The starting design is a 66-residue minibinder that lays two helices against a mostly helical surface of its target, a MarR family transcriptional regulator from Alphaproteobacteria.

Target: MTSESQPGLTRDQVIAVRDACLCLHVQRAARALARQFDEAFRPFGLTNGQFSLLMALHQENPPTIGKLAPFLAMDRTTLTAALKPLERRGLVVTKPGEKDRRARHLHLTPEGRALMLRAHAVWVAAHAQLDTRLLAEGIDPDAMRAGLTQLARPPADPPKDQPLAQGITG

Starting design: MSETSKREIKSLRKSLRQNQAVNKEIVKYAKEQGKSEEDMIEIERENAALLKIFADLFKEIEEKEQ

Folding the sequences together gives this model.
């Protein structure tokens, strides 16, 4: 209890705002999941993000950087930087296209495919443990994934009469 | 069996099938790469360790229901 009278929220009111905030919940969950999966992938020397990149390259037709970037919701500069360590390790190579020699296609090397496959099996087992834990608590993991996907969508354009909707961002 | 355990089992069976499929692909690709017999033994050991995780999860669910 403070000894001074000031405008503001009580401690209980601040806690209630914190506990209702989806942004804080998502940020805490994202950090915890990243740590958990980085640990699971430690035997391969991969982060969860690096595994996701290798998995996205496990396709019948090797993608260009231009196609891969929007698929991963990454800008090209960020994606190019993220690929460099994988290329230095010999897990990914860039090759010119057969039809268009200016196009640069990303390929898994044989070592990269072998590593990605083994990491994929670990990923499946780790997600099985996570889903089982959520289900045991009465939480549907598929509903959670759908909700997070919905939150990640760009908001629709606001009606012209609601300028404050754009001013809510912190 | 409770509805919670039935949903856990159904989800876990789906994930097990996925893990088994990836484990088969690991072995297939290692053979294509010409891995030695010693390497193949290690790969099978790793695959078995992952399958044991699933076996343990099934056991925990079943033990909760007793």
């Amino acid at each position: 209890m403070t000894s001074e009278s000031q405008p503001g929220l009580t401690r209980d009111q601040v806690i209630a705002v914190r506990d209702a905030c989806l942004c804080l919940h998502v940020q805490r969950a994202a950090r915890a999941l990243a740590r958990q999966f980085d640990e699971a992938f430690r035997p391969f020397g991969l982060t969860n993000g690096q595994f996701s990149l290798l998995m996205a390259l496990h396709q019948e037709n090797p993608p260009t950087i231009g196609k891969l970037a929007p698929f991963l919701a990454m800008d090209r500069t960020t994606l190019t930087a993220a690929l460099k360590p994988l290329e230095r390790r010999g897990l990914v190579v860039t090759k010119p296209g057969e039809k268009d020699r200016r196009a640069r296609h990303l390929h898994l090397t044989p070592e990269g495919r072998a590593l990605m496959l083994r990491a994929h099996a670990v990923w499946v087992a780790a997600h099985a443990q996570l889903d089982t834990r959520l289900l045991a608590e009465g939480i549907d993991p598929d509903a959670m994934r759908a909700g997070l996907t919905q939150l990640a969508r760009p908001p629709a354009d606001p009606p012209k009469d609601q300028p404050l909707a754009q001013g809510i961002t912190g | 069996m409770s509805e919670t355990s039935k949903r856990e089992i159904k989800s876990l069976r789906k994930s097990l099938r996925q893990n088994q499929a990836v484990n088969k692909e690991i072995v297939k690709y290692a053979k294509e790469q010409g891995k030695s017999e010693e390497d193949m033994i290690e790969i099978e050991r790793e695959n078995a360790a992952l399958l044991k995780i699933f076996a343990d999860l099934f056991k925990e669910i079943e033990e909760k229901e007793q």

On the binder's first helix, Val22, Glu25, Ile26 and Tyr29 cover the target between Pro110 and Ala121, while Arg7 and Glu8 reach Leu135. On the second, Leu50, Ile53, Phe54 and Leu57 meet the stretch from Ala121 to Gln129. Salt bridges join binder Arg7 to target Asp140, and binder Glu46 to target Arg118.

All structures and binding effects here come from modelling and evaluating interfaces by computer, not from measurement. Each round mutates the baseline, the best design so far, and is compared with it.

## Round 1

What do p.Ser11Ile, p.Glu46Met and p.Leu50Val do to the starting design?

Prediction: Computed binding goes down sharply. Binder Ser11 originally grazes target Asp131 and Leu135, Glu46 pairs with Arg118, and Leu50 rests on Ala121 and Val122. The variant has no reliable placement, so its contacts cannot show which mutation is responsible.

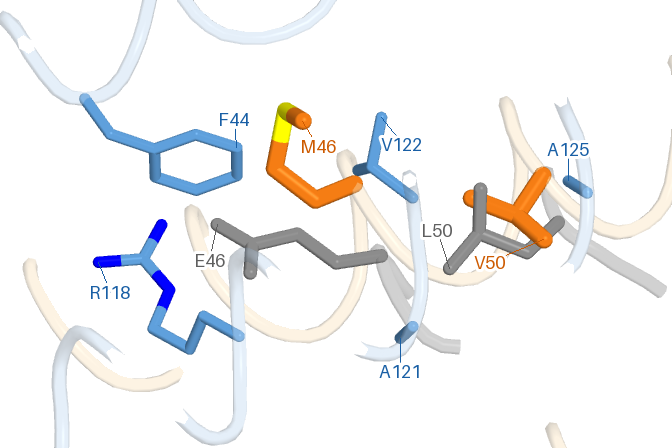
Binder p.Leu50Val and p.Glu46Met near target Arg118, Ala121 and Val122, with old side chains gray, new ones orange and target residues blue. These views use one predicted model apiece and draw its polar contacts as dashes; the text counts only contacts that most of the models share.

## Round 2

How does the second helix respond to p.Leu50Ile and p.Phe54Trp?

Prediction: The predicted effect is strongly negative. Binder Phe54 lies on target Val124, Ala125 and Ala128, next to Leu50's patch. A larger ring beside a differently branched side chain may fit this surface poorly, but the variant cannot be placed with confidence.

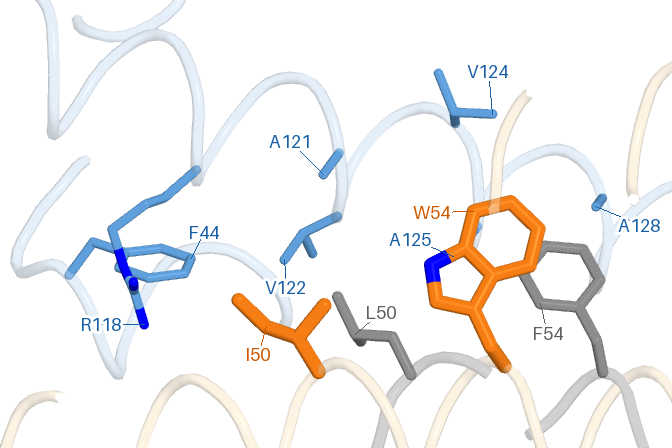
Binder p.Phe54Trp and p.Leu50Ile beside target Ala121, Val122, Val124, Ala125 and Ala128.

## Round 3

What follows from p.Glu8Gln, p.Gln18Arg and p.Lys31Arg?

Prediction: The trio is predicted to improve binding, and becomes the baseline. Binder Glu8 hydrogen-bonds to the backbone of target Ala136; Gln8 bonds to that of Thr132 instead, still touching Leu135. A neutral amide, able to donate hydrogen bonds, may suit this spot better. Arg18 keeps Gln18's contact with target Val124, and position 31 stays off the interface. No mutation can be credited alone.

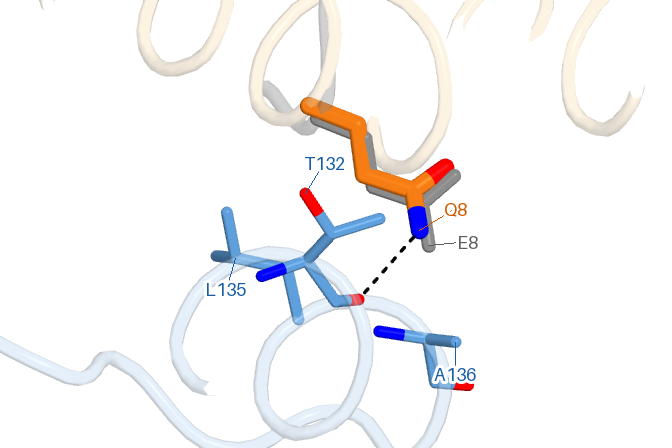
Binder p.Glu8Gln with target Thr132, Leu135 and Ala136.

## Round 4

Where do p.Gln8Met and p.Leu50Lys take the design?

Prediction: They are predicted to impair binding greatly. Binder Met8 touches target Leu135 and Ala136 but gives up the hydrogen bond to Thr132. Lys50 still reaches Ala121 and Val122, bringing a charge to a nonpolar patch. Either change could be costly. Binder Ile53 gains contact with target Ala125, while Leu57 loses Thr132.

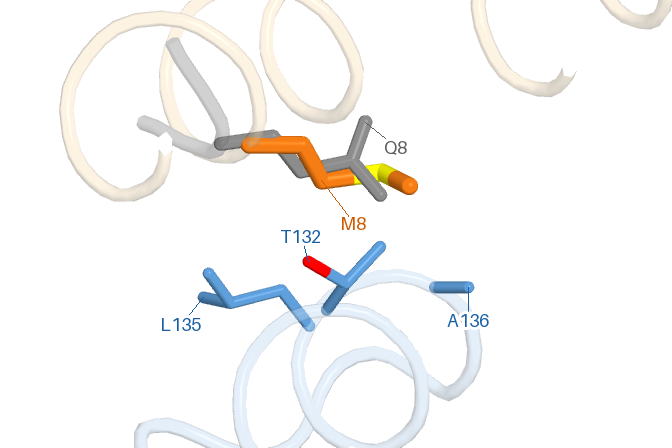
Binder p.Gln8Met with target Thr132, Leu135 and Ala136.

## Round 5

What happens with p.Leu12Phe, p.Glu46Pro and p.Ile53Met?

Prediction: Computed binding falls steeply, with no dependable model of the complex. In the baseline, binder Leu12 brushes target Ala128 and Thr132, Glu46 pairs with Arg118, and Ile53 meets Gln129. Proline lacks a backbone hydrogen-bond donor and may disturb the second helix, though its effect is not isolated.

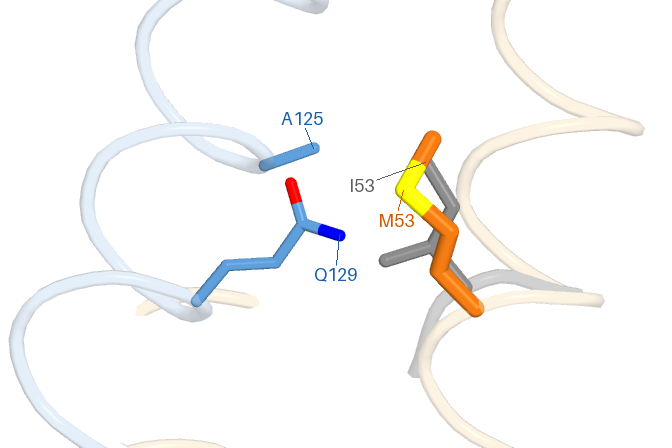
Binder p.Ile53Met near target Ala125 and Gln129, with the variant laid onto the earlier design's pose.

## Round 6

How does the first helix take p.Arg7Tyr, p.Ser11Ala and p.Glu25Tyr?

Prediction: A large negative effect is predicted. Binder Arg7 touches target Leu135 and pairs with Asp140, Ser11 sits at the interface's edge, and Glu25 lies against Leu117. The tyrosines replace flexible charged side chains with bulky rings, but the variant's position is too uncertain to trace the cause.

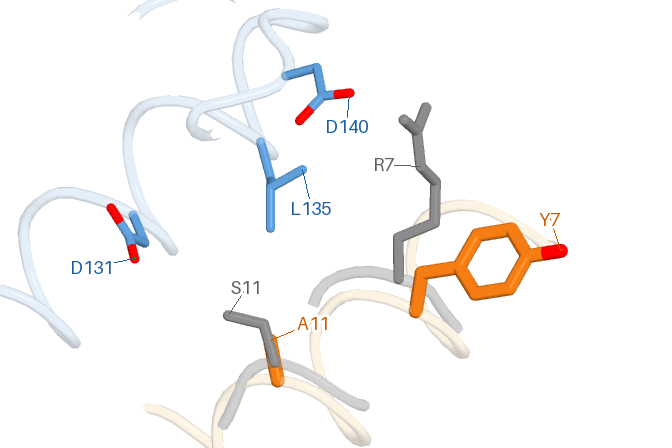
Binder p.Arg7Tyr and p.Ser11Ala near target Asp131, Leu135 and Asp140, with the variant overlaid on the earlier pose.

## Round 7

What comes of p.Ile26Asp and p.Tyr29Arg?

Prediction: The pair is predicted to impair binding severely, and no convincing pose emerges. Binder Ile26 normally covers target Leu117 and Arg118, while the Tyr29 ring spans Pro110, Arg113, Ala114 and Leu117. Charged replacements plausibly spoil this largely nonpolar packing, and Arg29 might also repel target Arg113.

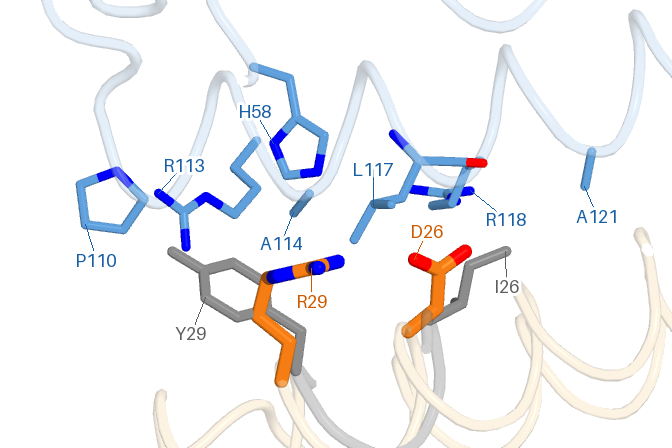
Binder p.Tyr29Arg and p.Ile26Asp near target Pro110, Arg113, Ala114, Leu117 and Arg118, with the variant overlaid on the earlier pose.

## Round 8

What is the effect of p.Arg18Lys, p.Leu50Lys and p.Phe54Ile?

Prediction: Computed binding drops a long way. The binder sits differently, with Lys18 touching target Ala125 as well as Val124. Lys50 has no lasting contact, and Ile54 only skims Gln129, whereas Phe54 covers Ala125 and Ala128. The second helix appears to lose its nonpolar footing.

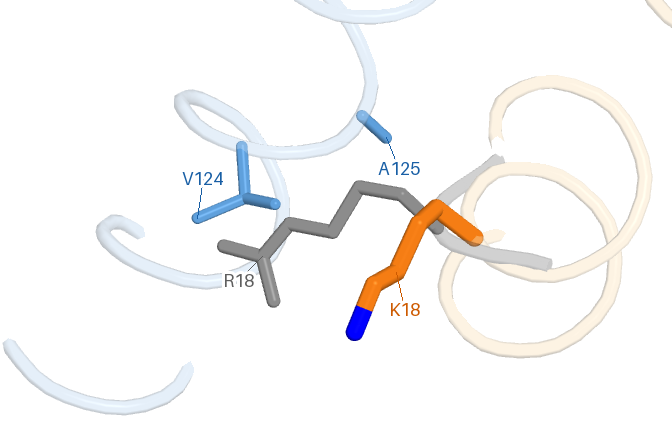
Binder p.Arg18Lys with target Val124 and Ala125, the old binder laid onto the new pose.

## Round 9

How do p.Val22Ala and p.Ile53Phe fare?

Prediction: Their predicted effect is heavily negative. Binder position 22 shifts from target His120 and Ala121 to Ala121 and Val122. Phe53 gives up Ile53's contact with Gln129 and only grazes Arg133. Binder Ser15 gains target Ala128, but Leu57 loses Thr132. Shrinking one side chain while enlarging another may upset how the helices sit.

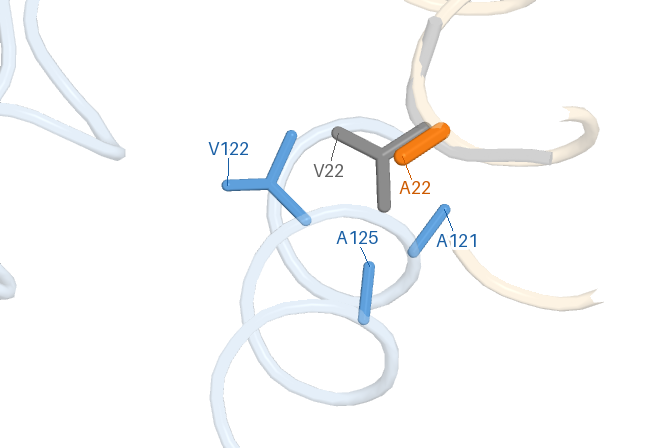
Binder p.Val22Ala with target Ala121, Val122 and Ala125, the old binder laid onto the new pose.

## Round 10

What changes with p.Gln33Glu and p.Leu50Ala?

Prediction: Computed binding goes down. Binder position 33 remains peripheral, keeping only a light touch on target Pro110. Ala50 seems too short to cover Ala121 and Val122, and merely brushes Ala125. Binder Ile53 and Leu57 gain target Ala125 and Ala128 respectively, but the Arg7 salt bridge to Asp140 disappears.

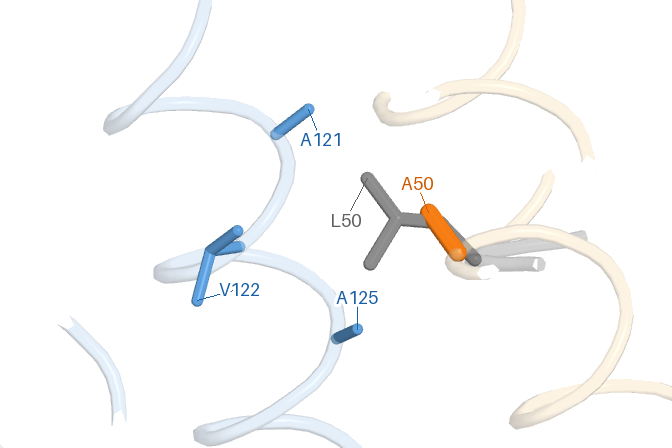
Binder p.Leu50Ala with target Ala121, Val122 and Ala125.

## Round 11

What do p.Gln8Arg, p.Leu50Phe and p.Leu57Ile bring?

Prediction: Together they are predicted to impair binding markedly. Binder Arg8 keeps the backbone bond to target Thr132, also bonds to its side chain, and reaches Ala136. Phe50 and Ile57 keep their predecessors' partners. Although binder Arg7 loses its salt bridge to target Asp140, the contacts do not readily explain so large a decline.

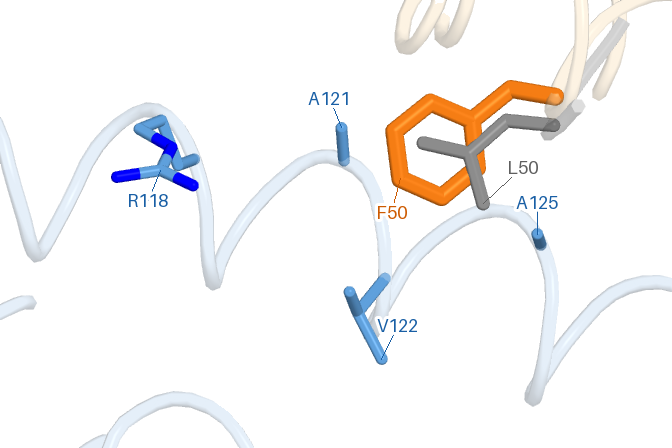
Binder p.Leu50Phe with target Arg118, Ala121, Val122 and Ala125.

## Round 12

How does the interface respond to p.Asn19Leu and p.Asn23His?

Prediction: Computed binding goes up, and both mutations enter the baseline. Binder Asn19 hydrogen-bonds to the backbone of target Ala121, whereas Leu19 makes nonpolar contact with that residue. His23 loses Asn23's faint touch on Ala121. Leucine may suit this nonpolar patch, and it favors a helix more than asparagine does, but the gain belongs to the pair.

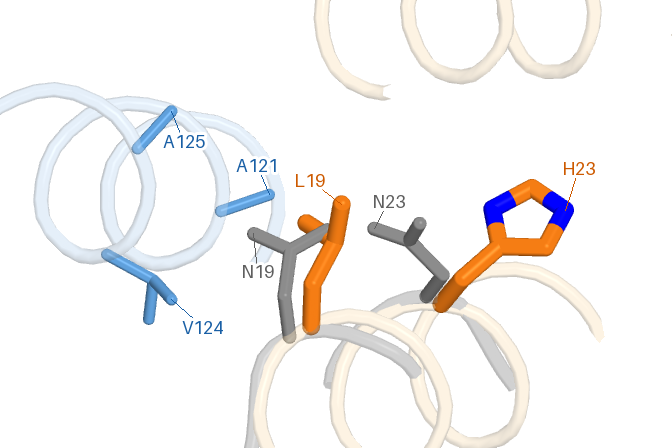
Binder p.Asn19Leu and p.Asn23His near target Ala121, Val124 and Ala125.

## Round 13

What results from p.Thr4Ala and p.Ser15Asp?

Prediction: The predicted effect is negative. Binder Ala4 loses Thr4's light contact with target Leu135 and Ala136. Where Ser15 skims Val124 and Ala128, Asp15 presses on Val124, probably a poor neighbor for a charge. Binder Arg18 loses Val124 as Leu19 gains it, and Gln8 switches its hydrogen bond from the backbone of target Thr132 to the side chain.

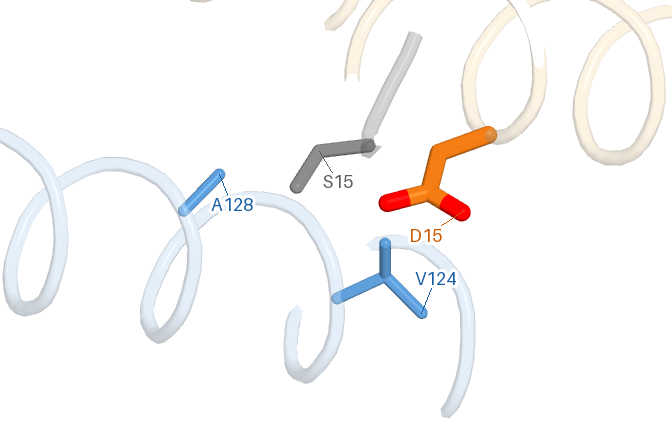
Binder p.Ser15Asp with target Val124 and Ala128.

## Round 14

What about p.Arg13Lys and p.Tyr29Phe?

Prediction: Computed binding stays about level, and the baseline stands. Binder position 13 has no stable target contact either way. Phe29 covers target Pro110, Arg113, Ala114 and Leu117 just as Tyr29 does, suggesting that the ring matters more than the hydroxyl.

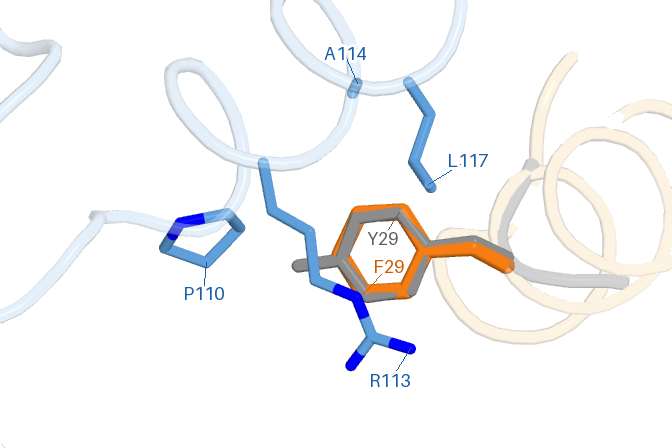
Binder p.Tyr29Phe with target Pro110, Arg113, Ala114 and Leu117.

## Round 15

How do p.Gln20Leu and p.Val27Lys affect the complex?

Prediction: The predicted effect is essentially neutral, so neither is kept. These first-helix positions lack sustained contact with the target before and after, which probably explains why such different chemistry matters so little.

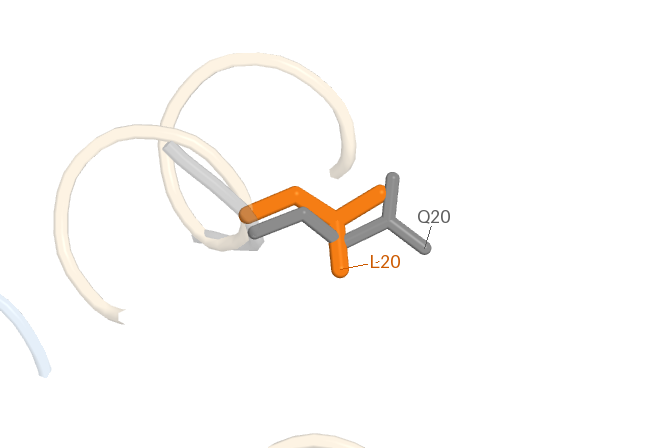
Binder p.Gln20Leu, with no target residue close enough to be drawn.

## Round 16

What do p.Tyr29His, p.Glu46Leu and p.Leu50Val do together?

Prediction: They leave computed binding roughly unchanged and are not adopted. Binder His29 keeps the ring's contacts and adds a hydrogen bond to the backbone of target Pro110. Leu46 lies against Arg118 in place of the salt bridge, and Val50 retains Ala121 but not Val122. Binder Gln33, Ile53 and Leu57 settle onto target Pro110, Ala125 and Ala128 respectively, so gains may offset losses. Valine at 50 and loss of the Glu46 charge, both seen in round 1, are tolerated in this setting.

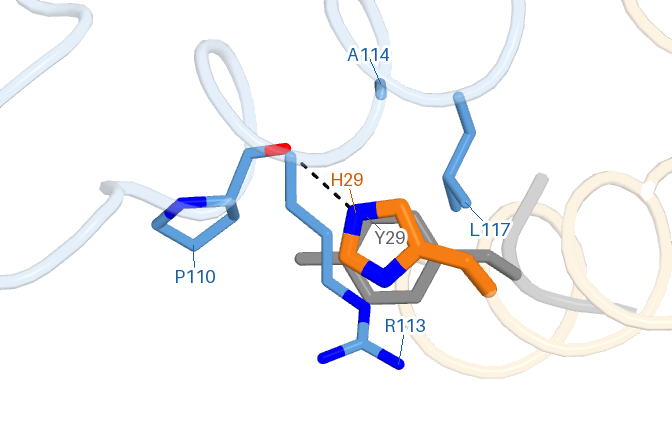
Binder p.Tyr29His with target Pro110, Arg113, Ala114 and Leu117.

## The overall best design

The best design comes from round 12 and carries p.Glu8Gln, p.Gln18Arg, p.Asn19Leu, p.Asn23His and p.Lys31Arg. It is predicted to bind far better than the start, with a confidently modelled interface.

Final design: MSETSKRQIKSLRKSLRRLQAVHKEIVKYAREQGKSEEDMIEIERENAALLKIFADLFKEIEEKEQ

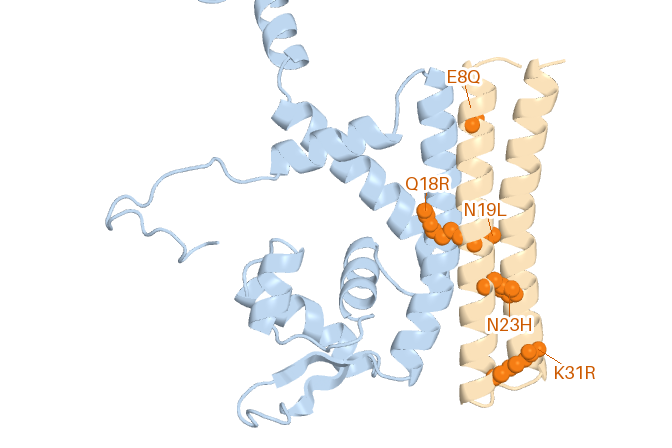
The whole final complex, with the target pale blue, the binder pale orange and side chains that differ from the start as orange spheres.

## What this target wants

The predictions favor nonpolar cover along the target's alanine-rich helical face. On the binder's first helix, that means Leu19 and Val22 around target Ala121, Ile26 on Leu117 and Arg118, and a ring at 29 near Pro110, where tyrosine, phenylalanine and histidine all fit. On the second, they favor Leu50 on Ala121 and Val122, Phe54 on Ala125 and Ala128, and Ile53 and Leu57 against Gln129.

Polar contacts complete the modelled interface. Binder Gln8 bonds to the backbone of target Thr132, Glu25 engages His58 and Arg113, and Glu46 pairs with Arg118, though leucine can serve there in combination. Binder Arg18 rests on target Val124, while positions 13, 20 and 27 appear permissive.

The predictions argue against charges at binder positions 15, 26, 29 and 50, proline at 46, alanine at 22 or 50, and larger rings at 50, 53 or 54. Each appears only alongside other mutations, so these cautions remain inferences.